# Minibinder mutations against a Bacillota DUF3168 domain-containing protein

Target sequence: MNVRERLIAALAPMGLEVRLQGSIAENEPLPESFLTYFIVDSPDGNSYEDGPLVSYIRIQLVLYSTKMSFLNSLPQQIFVACRNAGFIRDSRGRDLGYEGDHYGWSMNFITTERNF

Starting binder: SLEKLRQLRRDFKRKIKDLWDDFTDETPRIIGGGGKFNRLAAQVYEDQREIHEQYLKDVREEKAKN

The two are predicted to dock like this:
């Protein structure tokens, strides 16, 4: 399973819509609560410098919700699910405050992917 | 020298990390602005390409000294 598939599978039990960041159109109606993800694609001959068979992949995950109570509870559940799927938290989550109709909570992760 | 090559690699990795750290700090506030997000990402990839090309040039020049 590639990194994207592994991330989506880890998040599936949350029951939230999961979207690639940047795929949401400017005027698209937004769900009450949803997740976005972004997977960093960087030139990394550097992955071979640290080890011949492994790449390190950065991911930004953001929880958006119109309900503040979800931001108090869901981030920990998301972190546990991602950790169990092999994603290492890169930083403590960050409260984004209120933007438009949604509150936001961002989380950054690192994982590895085997190179053949 | 090997020490200089290691220094060049460290500097390259730091620049790439800083570039994406700035991006990931700013972009979560762009809800539903896919065009703006994609333009910012495209700029970061262009900057990354320039940093990568300079790094490869610096490595080549350092190796030519030996």
């Amino acid at each position: 399973m590639n990194v994207r598939e592994r991330l989506i599978a880890a998040l599936a039990p949350m029951g939230l819509e999961v979207r690639l960041q940047g795929s949401i159109a400017e005027n698209e109606p937004l769900p009450e609560s949803f997740l976005t993800y972004f997977i960093v694609d960087s030139p990394d001959g550097n992955s071979y410098e640290d080890g011949p068979l492994v790449s390190y992949i950065r991911i930004q995950l953001v929880l958006y919700s119109t309900k503040m109570s979800f931001l108090n509870s869901l981030p920990q559940q998301i972190f546990v699910a991602c950790r169990n799927a092999g994603f290492i938290r890169d930083s403590r989550g960050r409260d984004l405050g209120y933007e438009g109709d949604h509150y936001g909570w961002s989380m950054n992760f690192i994982t590895t992917e085997r190179n053949f | 020298s090997l020490e200089k090559l290691r220094q060049l690699r460290r500097d390259f990795k730091r620049k790439i990390k800083d570039l994406w750290d700035d991006f990931t700090d700013e972009t979560p506030r762009i809800i539903g602005g896919g065009g703006k997000f994609n333009r910012l990402a495209a700029q970061v990839y262009e900057d990354q390409r320039e940093i990568h090309e300079q790094y490869l040039k610096d490595v080549r020049e350092e190796k030519a000294k030996n």

Every structure and binding outcome here comes from prediction, and nothing was measured.

## R9M, K17L and F23V

In the binder's first helix, R9 and K17 only grazed the target's N46 and R58, respectively, while F23 rested against its F38. The variant was a large predicted loss, leaving the starting design as the current lead. No reliable bound arrangement emerged. Shrinking F23 may have removed useful aromatic packing, but the three mutations could not be separated.

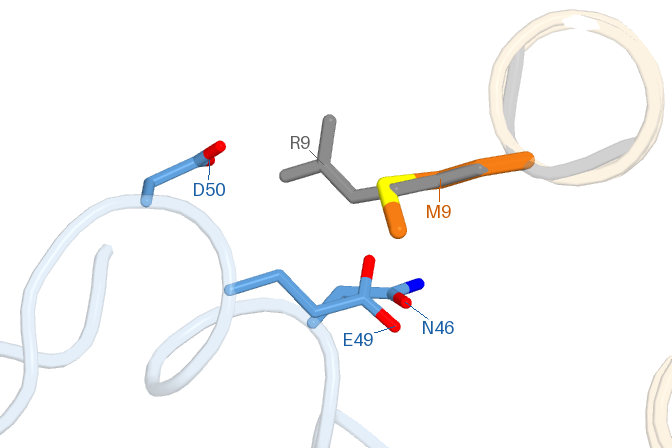
R9M near target N46, E49 and D50, overlaid on the earlier pose, with the old side chain gray, the new one orange and target residues blue. Each close-up shows one of several predicted models, with close polar atoms joined by dashes; a bond that most other predictions lack is treated as absent in the text.

## Q48M and K63R

In the binder's second helix, Q48 hydrogen-bonded to the backbone of target D41 and lay against S42 and P43, while K63 had no lasting partner. The modelled interface improved, and this variant became the current lead. M48 settled against target V40 and P43, and R63 reached Y48 and formed a salt bridge with E49. Nonpolar packing and the added charge pair may both have helped.

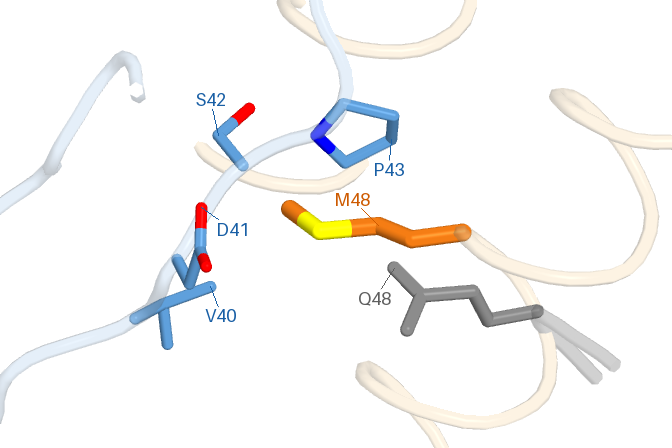
Q48M beside target V40, D41, S42 and P43.

## G34A and R63L

Binder G34, early in the second helix, brushed target G22 and I24, while R63 held its contacts with Y48 and E49. Predicted binding was essentially unchanged, and neither mutation was kept. A34 fitted against target G22. L63 gave up the salt bridge, but binder V59 picked up target Y48, so small gains may have offset the loss.

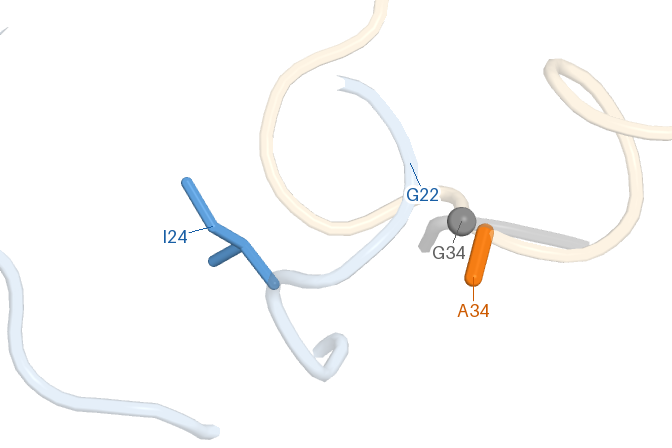
G34A beside target G22 and I24.

## I16L, P28L and R29K

Binder I16 touched target P43. P28, ending the first helix, sat against target Q60, V62 and L96, and the loop residue R29 hydrogen-bonded to the L96 backbone. The modelled interface deteriorated sharply. L16 kept its contact, K29 lost the hydrogen bond, and L28 reached target S106 in place of V62. Nearby binder T24 and T27 lost contacts too, suggesting that leucine crowded this end of the helix.

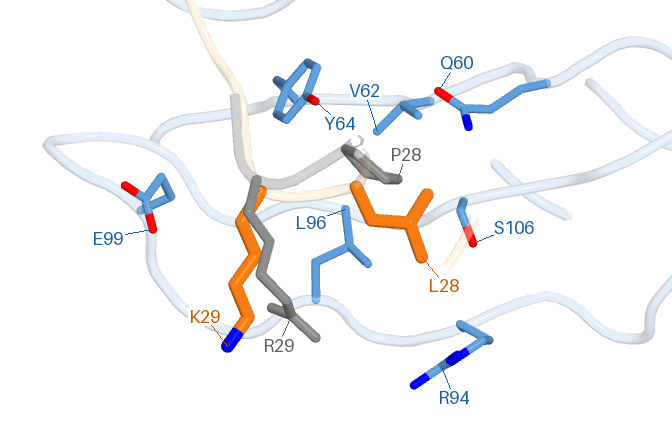
P28L and R29K near target Q60, V62, Y64, L96, E99 and S106.

## N38D and M48Q

In the binder's second helix, N38 skimmed target G22, and M48 covered V40 and P43. This variant was predicted to bind more weakly. D38 found no partner, while Q48 hydrogen-bonded to target D41 and S42. Those bonds evidently did not make up for the other changes, which included binder W20 and Y45 leaving target F38 and the loss of the R63 salt bridge.

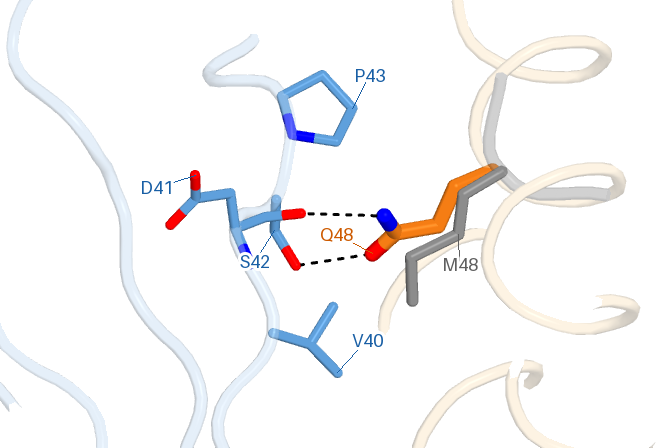
M48Q beside target V40, D41, S42 and P43.

## P28A and H52L

Binder P28 contacted target Q60, V62 and L96 and made a backbone hydrogen bond to Y64. H52, in the second helix, leaned on target P43. The pair gave a predicted gain and joined the current lead. A28 kept the Y64 bond and the L96 contact, while L52 touched both P43 and Y48 of the target. Alanine may have finished the helix more comfortably, and leucine plausibly suited those proline and tyrosine rings.

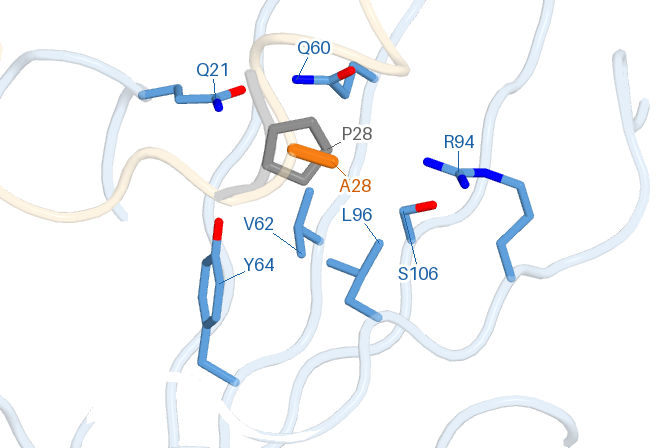
P28A near target Q60, V62, Y64 and L96.

## V44F and Y55F

Neither V44 nor Y55, both in the binder's second helix, touched the target consistently. The modelled interface stayed about level, so the current lead stood. F44 reached target V40 and F55 reached L53, but binder I16 slipped off target P43. The new hydrophobic contacts were apparently not enough by themselves.

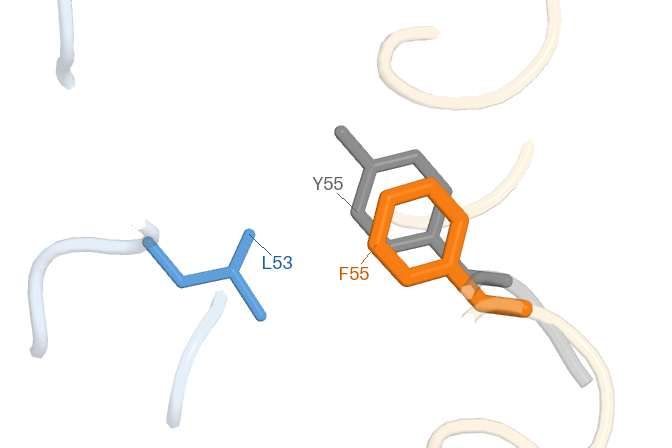
Y55F beside target L53.

## W20Y and F37N

W20, in the binder's first helix, spanned the target's strand residues F38, V40, R58, I59 and Q60. F37, in the second, lay against target Q21, G22 and F38. A large predicted loss followed, with no convincing placement of the binder. Tyrosine covers less surface than tryptophan, and asparagine is small and polar, so both probably weakened the packing around target F38.

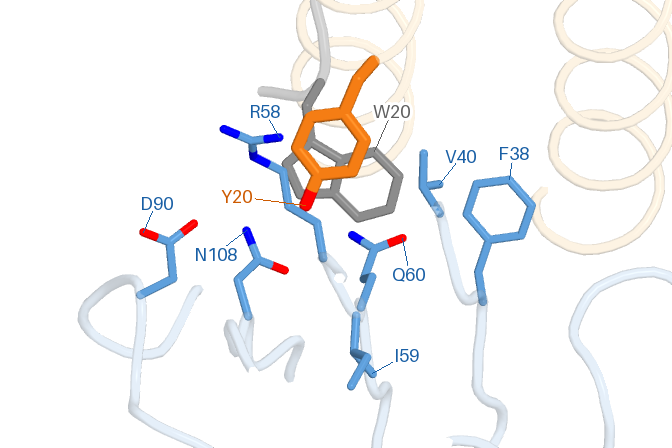
W20Y among target F38, V40, R58, I59 and Q60.

## F12L and F37L

F12, in the binder's first helix, lay over the target's loop residues P43 and D44, while F37 contacted Q21, G22 and F38. The variant was predicted to bind much more weakly. L12 only grazed target S47, L37 lost G22, and binder W20 came away from target F38. Leucine kept the hydrophobic character, so the size and flat shape of one or both rings probably mattered.

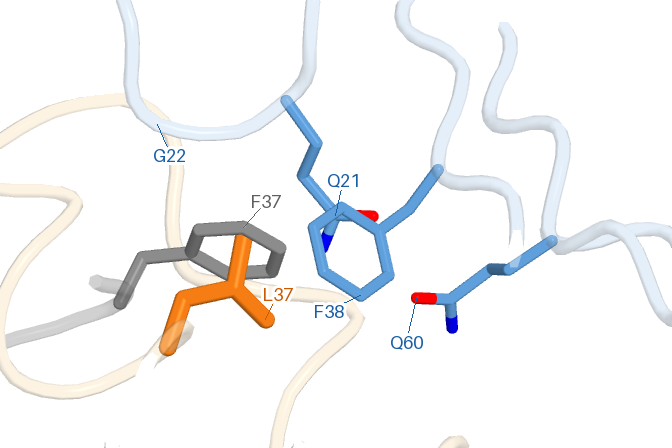
F37L beside target Q21, G22 and F38.

## F12H and I30V

Binder F12 covered target P43 and D44, and I30, in the loop between the helices, lightly touched Q21 and Y64. The modelled interface deteriorated. V30 behaved much like isoleucine, whereas H12 traded its packing for a hydrogen bond to the target's P43 backbone. A smaller, polar ring seemed a poor substitute for phenylalanine.

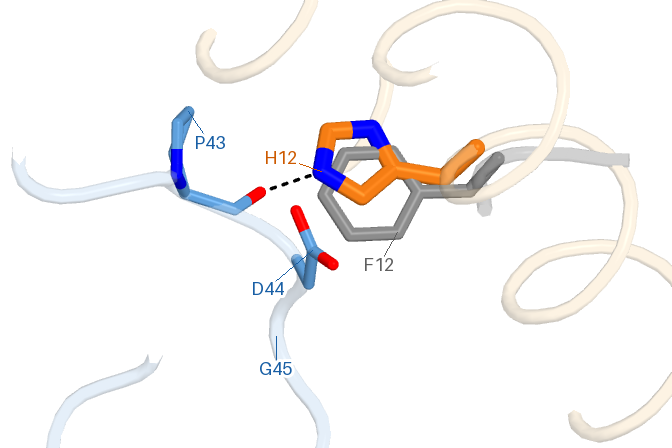
F12H beside target P43, D44 and G45.

## A28P and R63K

These mutations restored two starting residues. Binder A28 contacted target Y64 and L96, and R63 paired with E49. The outcome was a predicted loss. P28 regained target Q60 and V62, but K63 made no lasting contact. Lysine's charge alone did not preserve the salt bridge, perhaps for lack of arginine's reach, though proline may have shared responsibility for the loss.

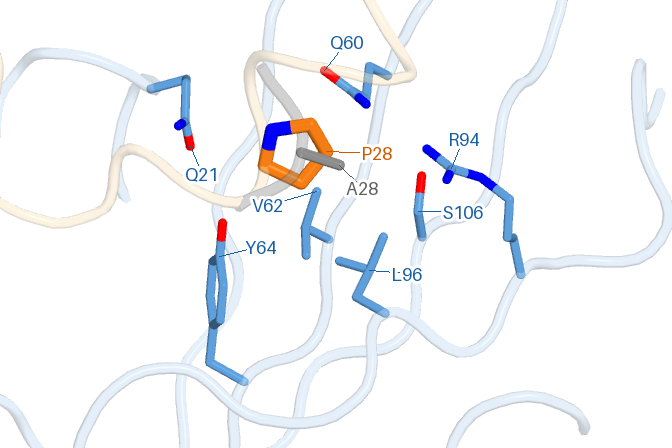
A28P near target Q60, V62, Y64 and L96.

## F12M and N38V

Binder F12 sat against target P43 and D44, while N38 had only a glancing contact with G22. Predicted binding fell steeply. Neither M12 nor V38 engaged the target steadily. Flexible methionine apparently could not reproduce the ring's fit, and valine, which favors helices poorly, may have added to the cost.

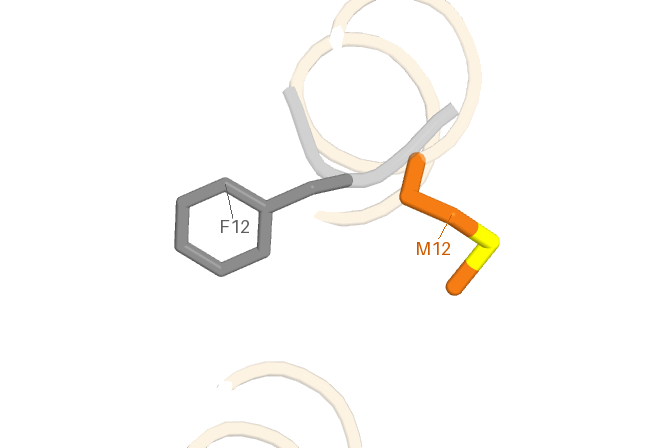
F12M, with the old binder overlaid on the new pose and no target residue near enough to draw.

## I16M and R63Q

Binder I16 touched target P43 and D44, and R63 formed its salt bridge with E49. This variant was predicted to bind more weakly. M16 kept only P43, binder K13 also left target D44, and neutral Q63 hardly reached E49. The hold on this long target loop probably loosened at both sites.

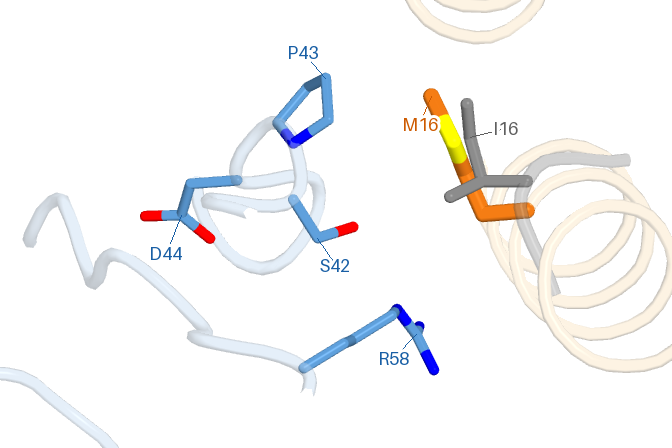
I16M near target S42, P43, D44 and R58.

## R9K, Y45K and Y55F

Binder R9 and Y55 had no regular partners, while Y45, in the second helix, lay against target F38 and V40. There was no appreciable predicted change, and the mutations were not kept. K9 hydrogen-bonded to target N46, K45 retained V40, and F55 met Y48. The tyrosine at 45 thus seemed replaceable, at least alongside these changes.

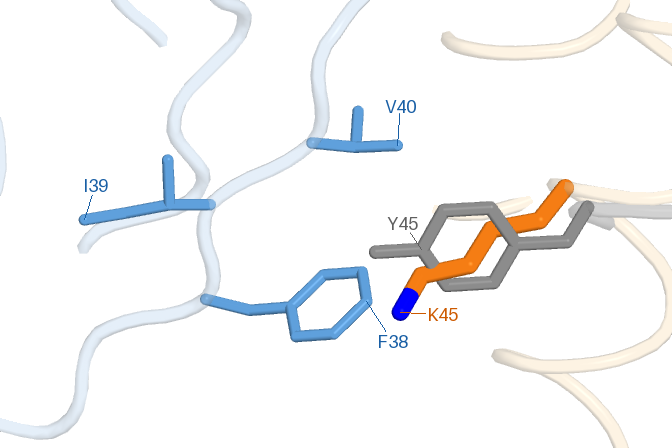
Y45K beside target F38, I39 and V40.

## D25N, G34F and F37Y

D25, in the binder's first helix, formed a salt bridge with target R94. G34 lay close to target G22 and I24, and F37 contacted Q21, G22 and F38. The predicted loss was large, and no dependable complex was obtained. Removing the charge could have been responsible, as could adding a ring and a hydroxyl near target G22, where space may be tight.

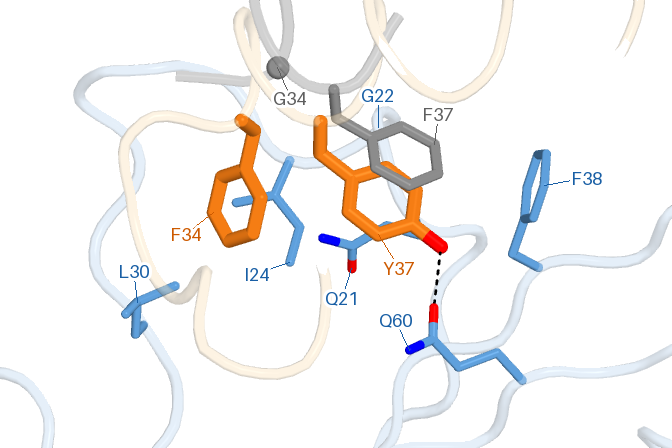
F37Y and G34F near target Q21, G22, I24 and F38.

## A28M and F37L

Binder A28 met target Y64 and L96, while F37 rested on Q21, G22 and F38. The modelled interface deteriorated severely, leaving the binder's position uncertain. F37L had already appeared in a much weaker prediction, so it was a likely contributor, and methionine may also have been too bulky at 28.

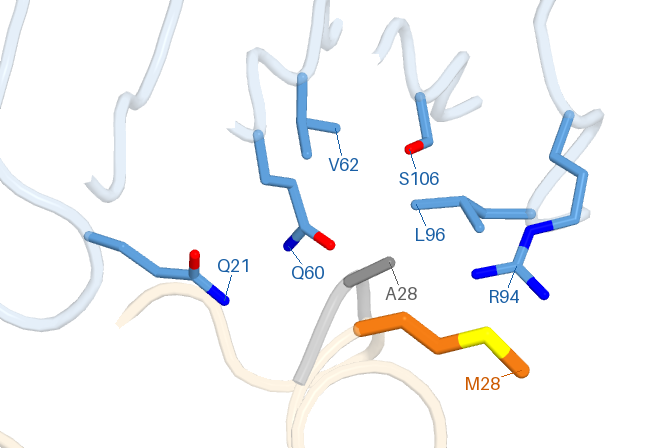
A28M near target Q60, V62, L96 and S106.

## V44F, Y45K and Y55F

Binder V44 and Y55 lacked steady contacts, and Y45 touched target F38 and V40. Together the mutations were predicted to bind more tightly, making this variant the current lead. F44 met target V40, K45 lay along F38 and V40, and F55 reached L53. V44F and Y55F alone had been neutral, so Y45K made the difference in this background. Lysine's slim hydrocarbon stem may have kept the packing while leaving room for the neighboring ring.

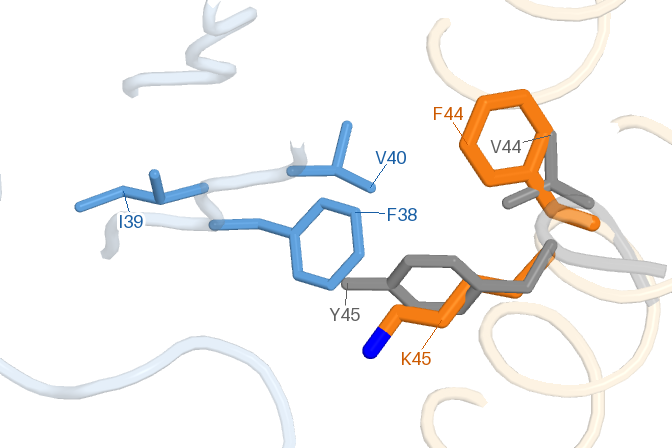
Y45K and V44F beside target F38, I39 and V40.

## A28L and L52R

Binder A28 contacted target Y64 and L96, and L52 sat against P43. The result was a large predicted loss. R52 still touched target P43, and L28 added Q60 and S106, but binder T24 lost its hold on target Q60 and T27 its bond to Q21. This echoed the earlier leucine at 28 and again suggested crowding, although the arginine's effect was not isolated.

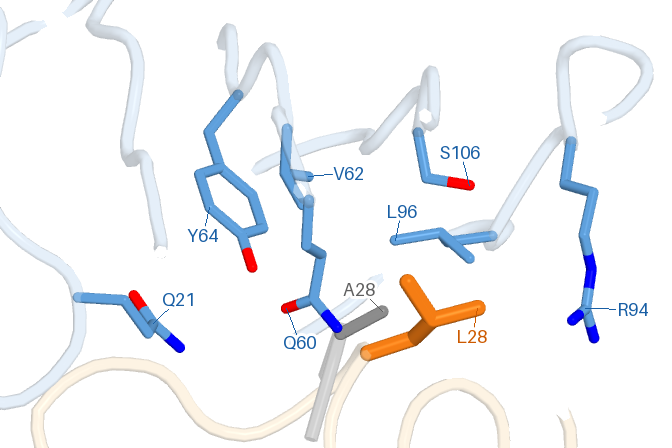
A28L near target Q21, Q60, Y64, L96 and S106.

## K13L and F23Y

In the binder's first helix, K13 lay against target D44 and F23 against F38. The variant was predicted to bind far more weakly. Both new residues kept those partners, so the contacts did not readily explain the drop. Losing a positive charge beside an aspartate, or burying a hydroxyl, were possible causes.

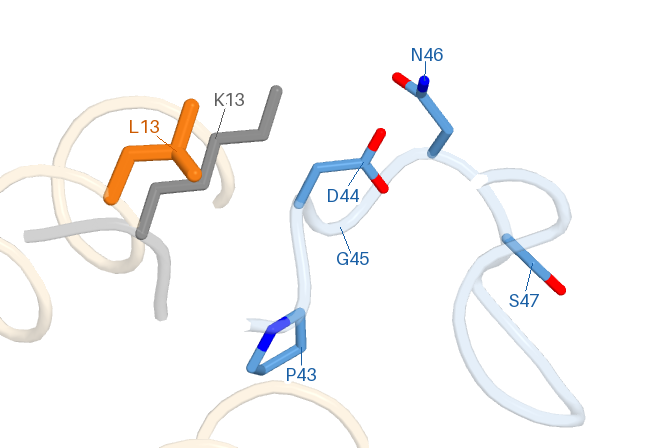
K13L near target P43, D44, G45 and N46.

## The final design

The best design carried P28A, V44F, Y45K, Q48M, H52L, Y55F and K63R. Its modelled interface was confident and greatly improved over the start.

Final binder: SLEKLRQLRRDFKRKIKDLWDDFTDETARIIGGGGKFNRLAAQFKEDMREILEQFLKDVREERAKN

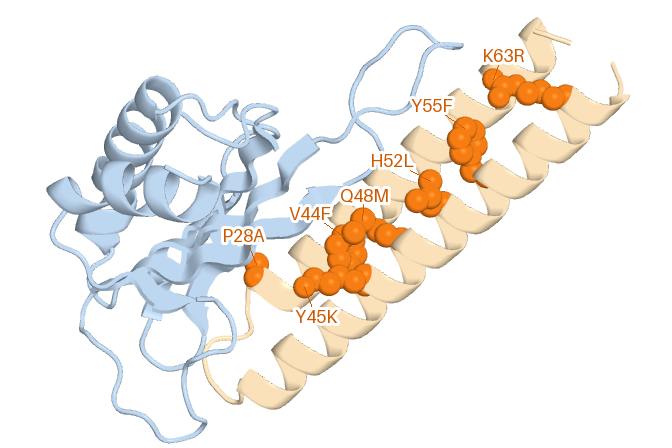
The final complex, with the target pale blue, the binder pale orange and side chains that differ from the start as orange spheres.

## What the predictions favor

The predictions favored an aromatic core of binder W20, F23 and F37 around target F38, with F12 over the P43 and D44 loop. Every variant replacing one of these fared worse, even with another ring, although each also carried other mutations.

Along the binder's second helix, they favored nonpolar M48 and L52 near target S42 and P43, and F44, K45 and F55 as a set facing F38, V40 and L53. Arginine at 63 featured in a predicted gain, though its salt bridge to target E49 did not persist in the final model.

At the end of the first helix, the preferred arrangement had a small alanine at 28, T24 and T27 hydrogen-bonding to target Q60, and D25 paired with target R94. The changes to avoid, on these predictions, were bulky residues at 28 and smaller or more polar replacements for the core aromatics.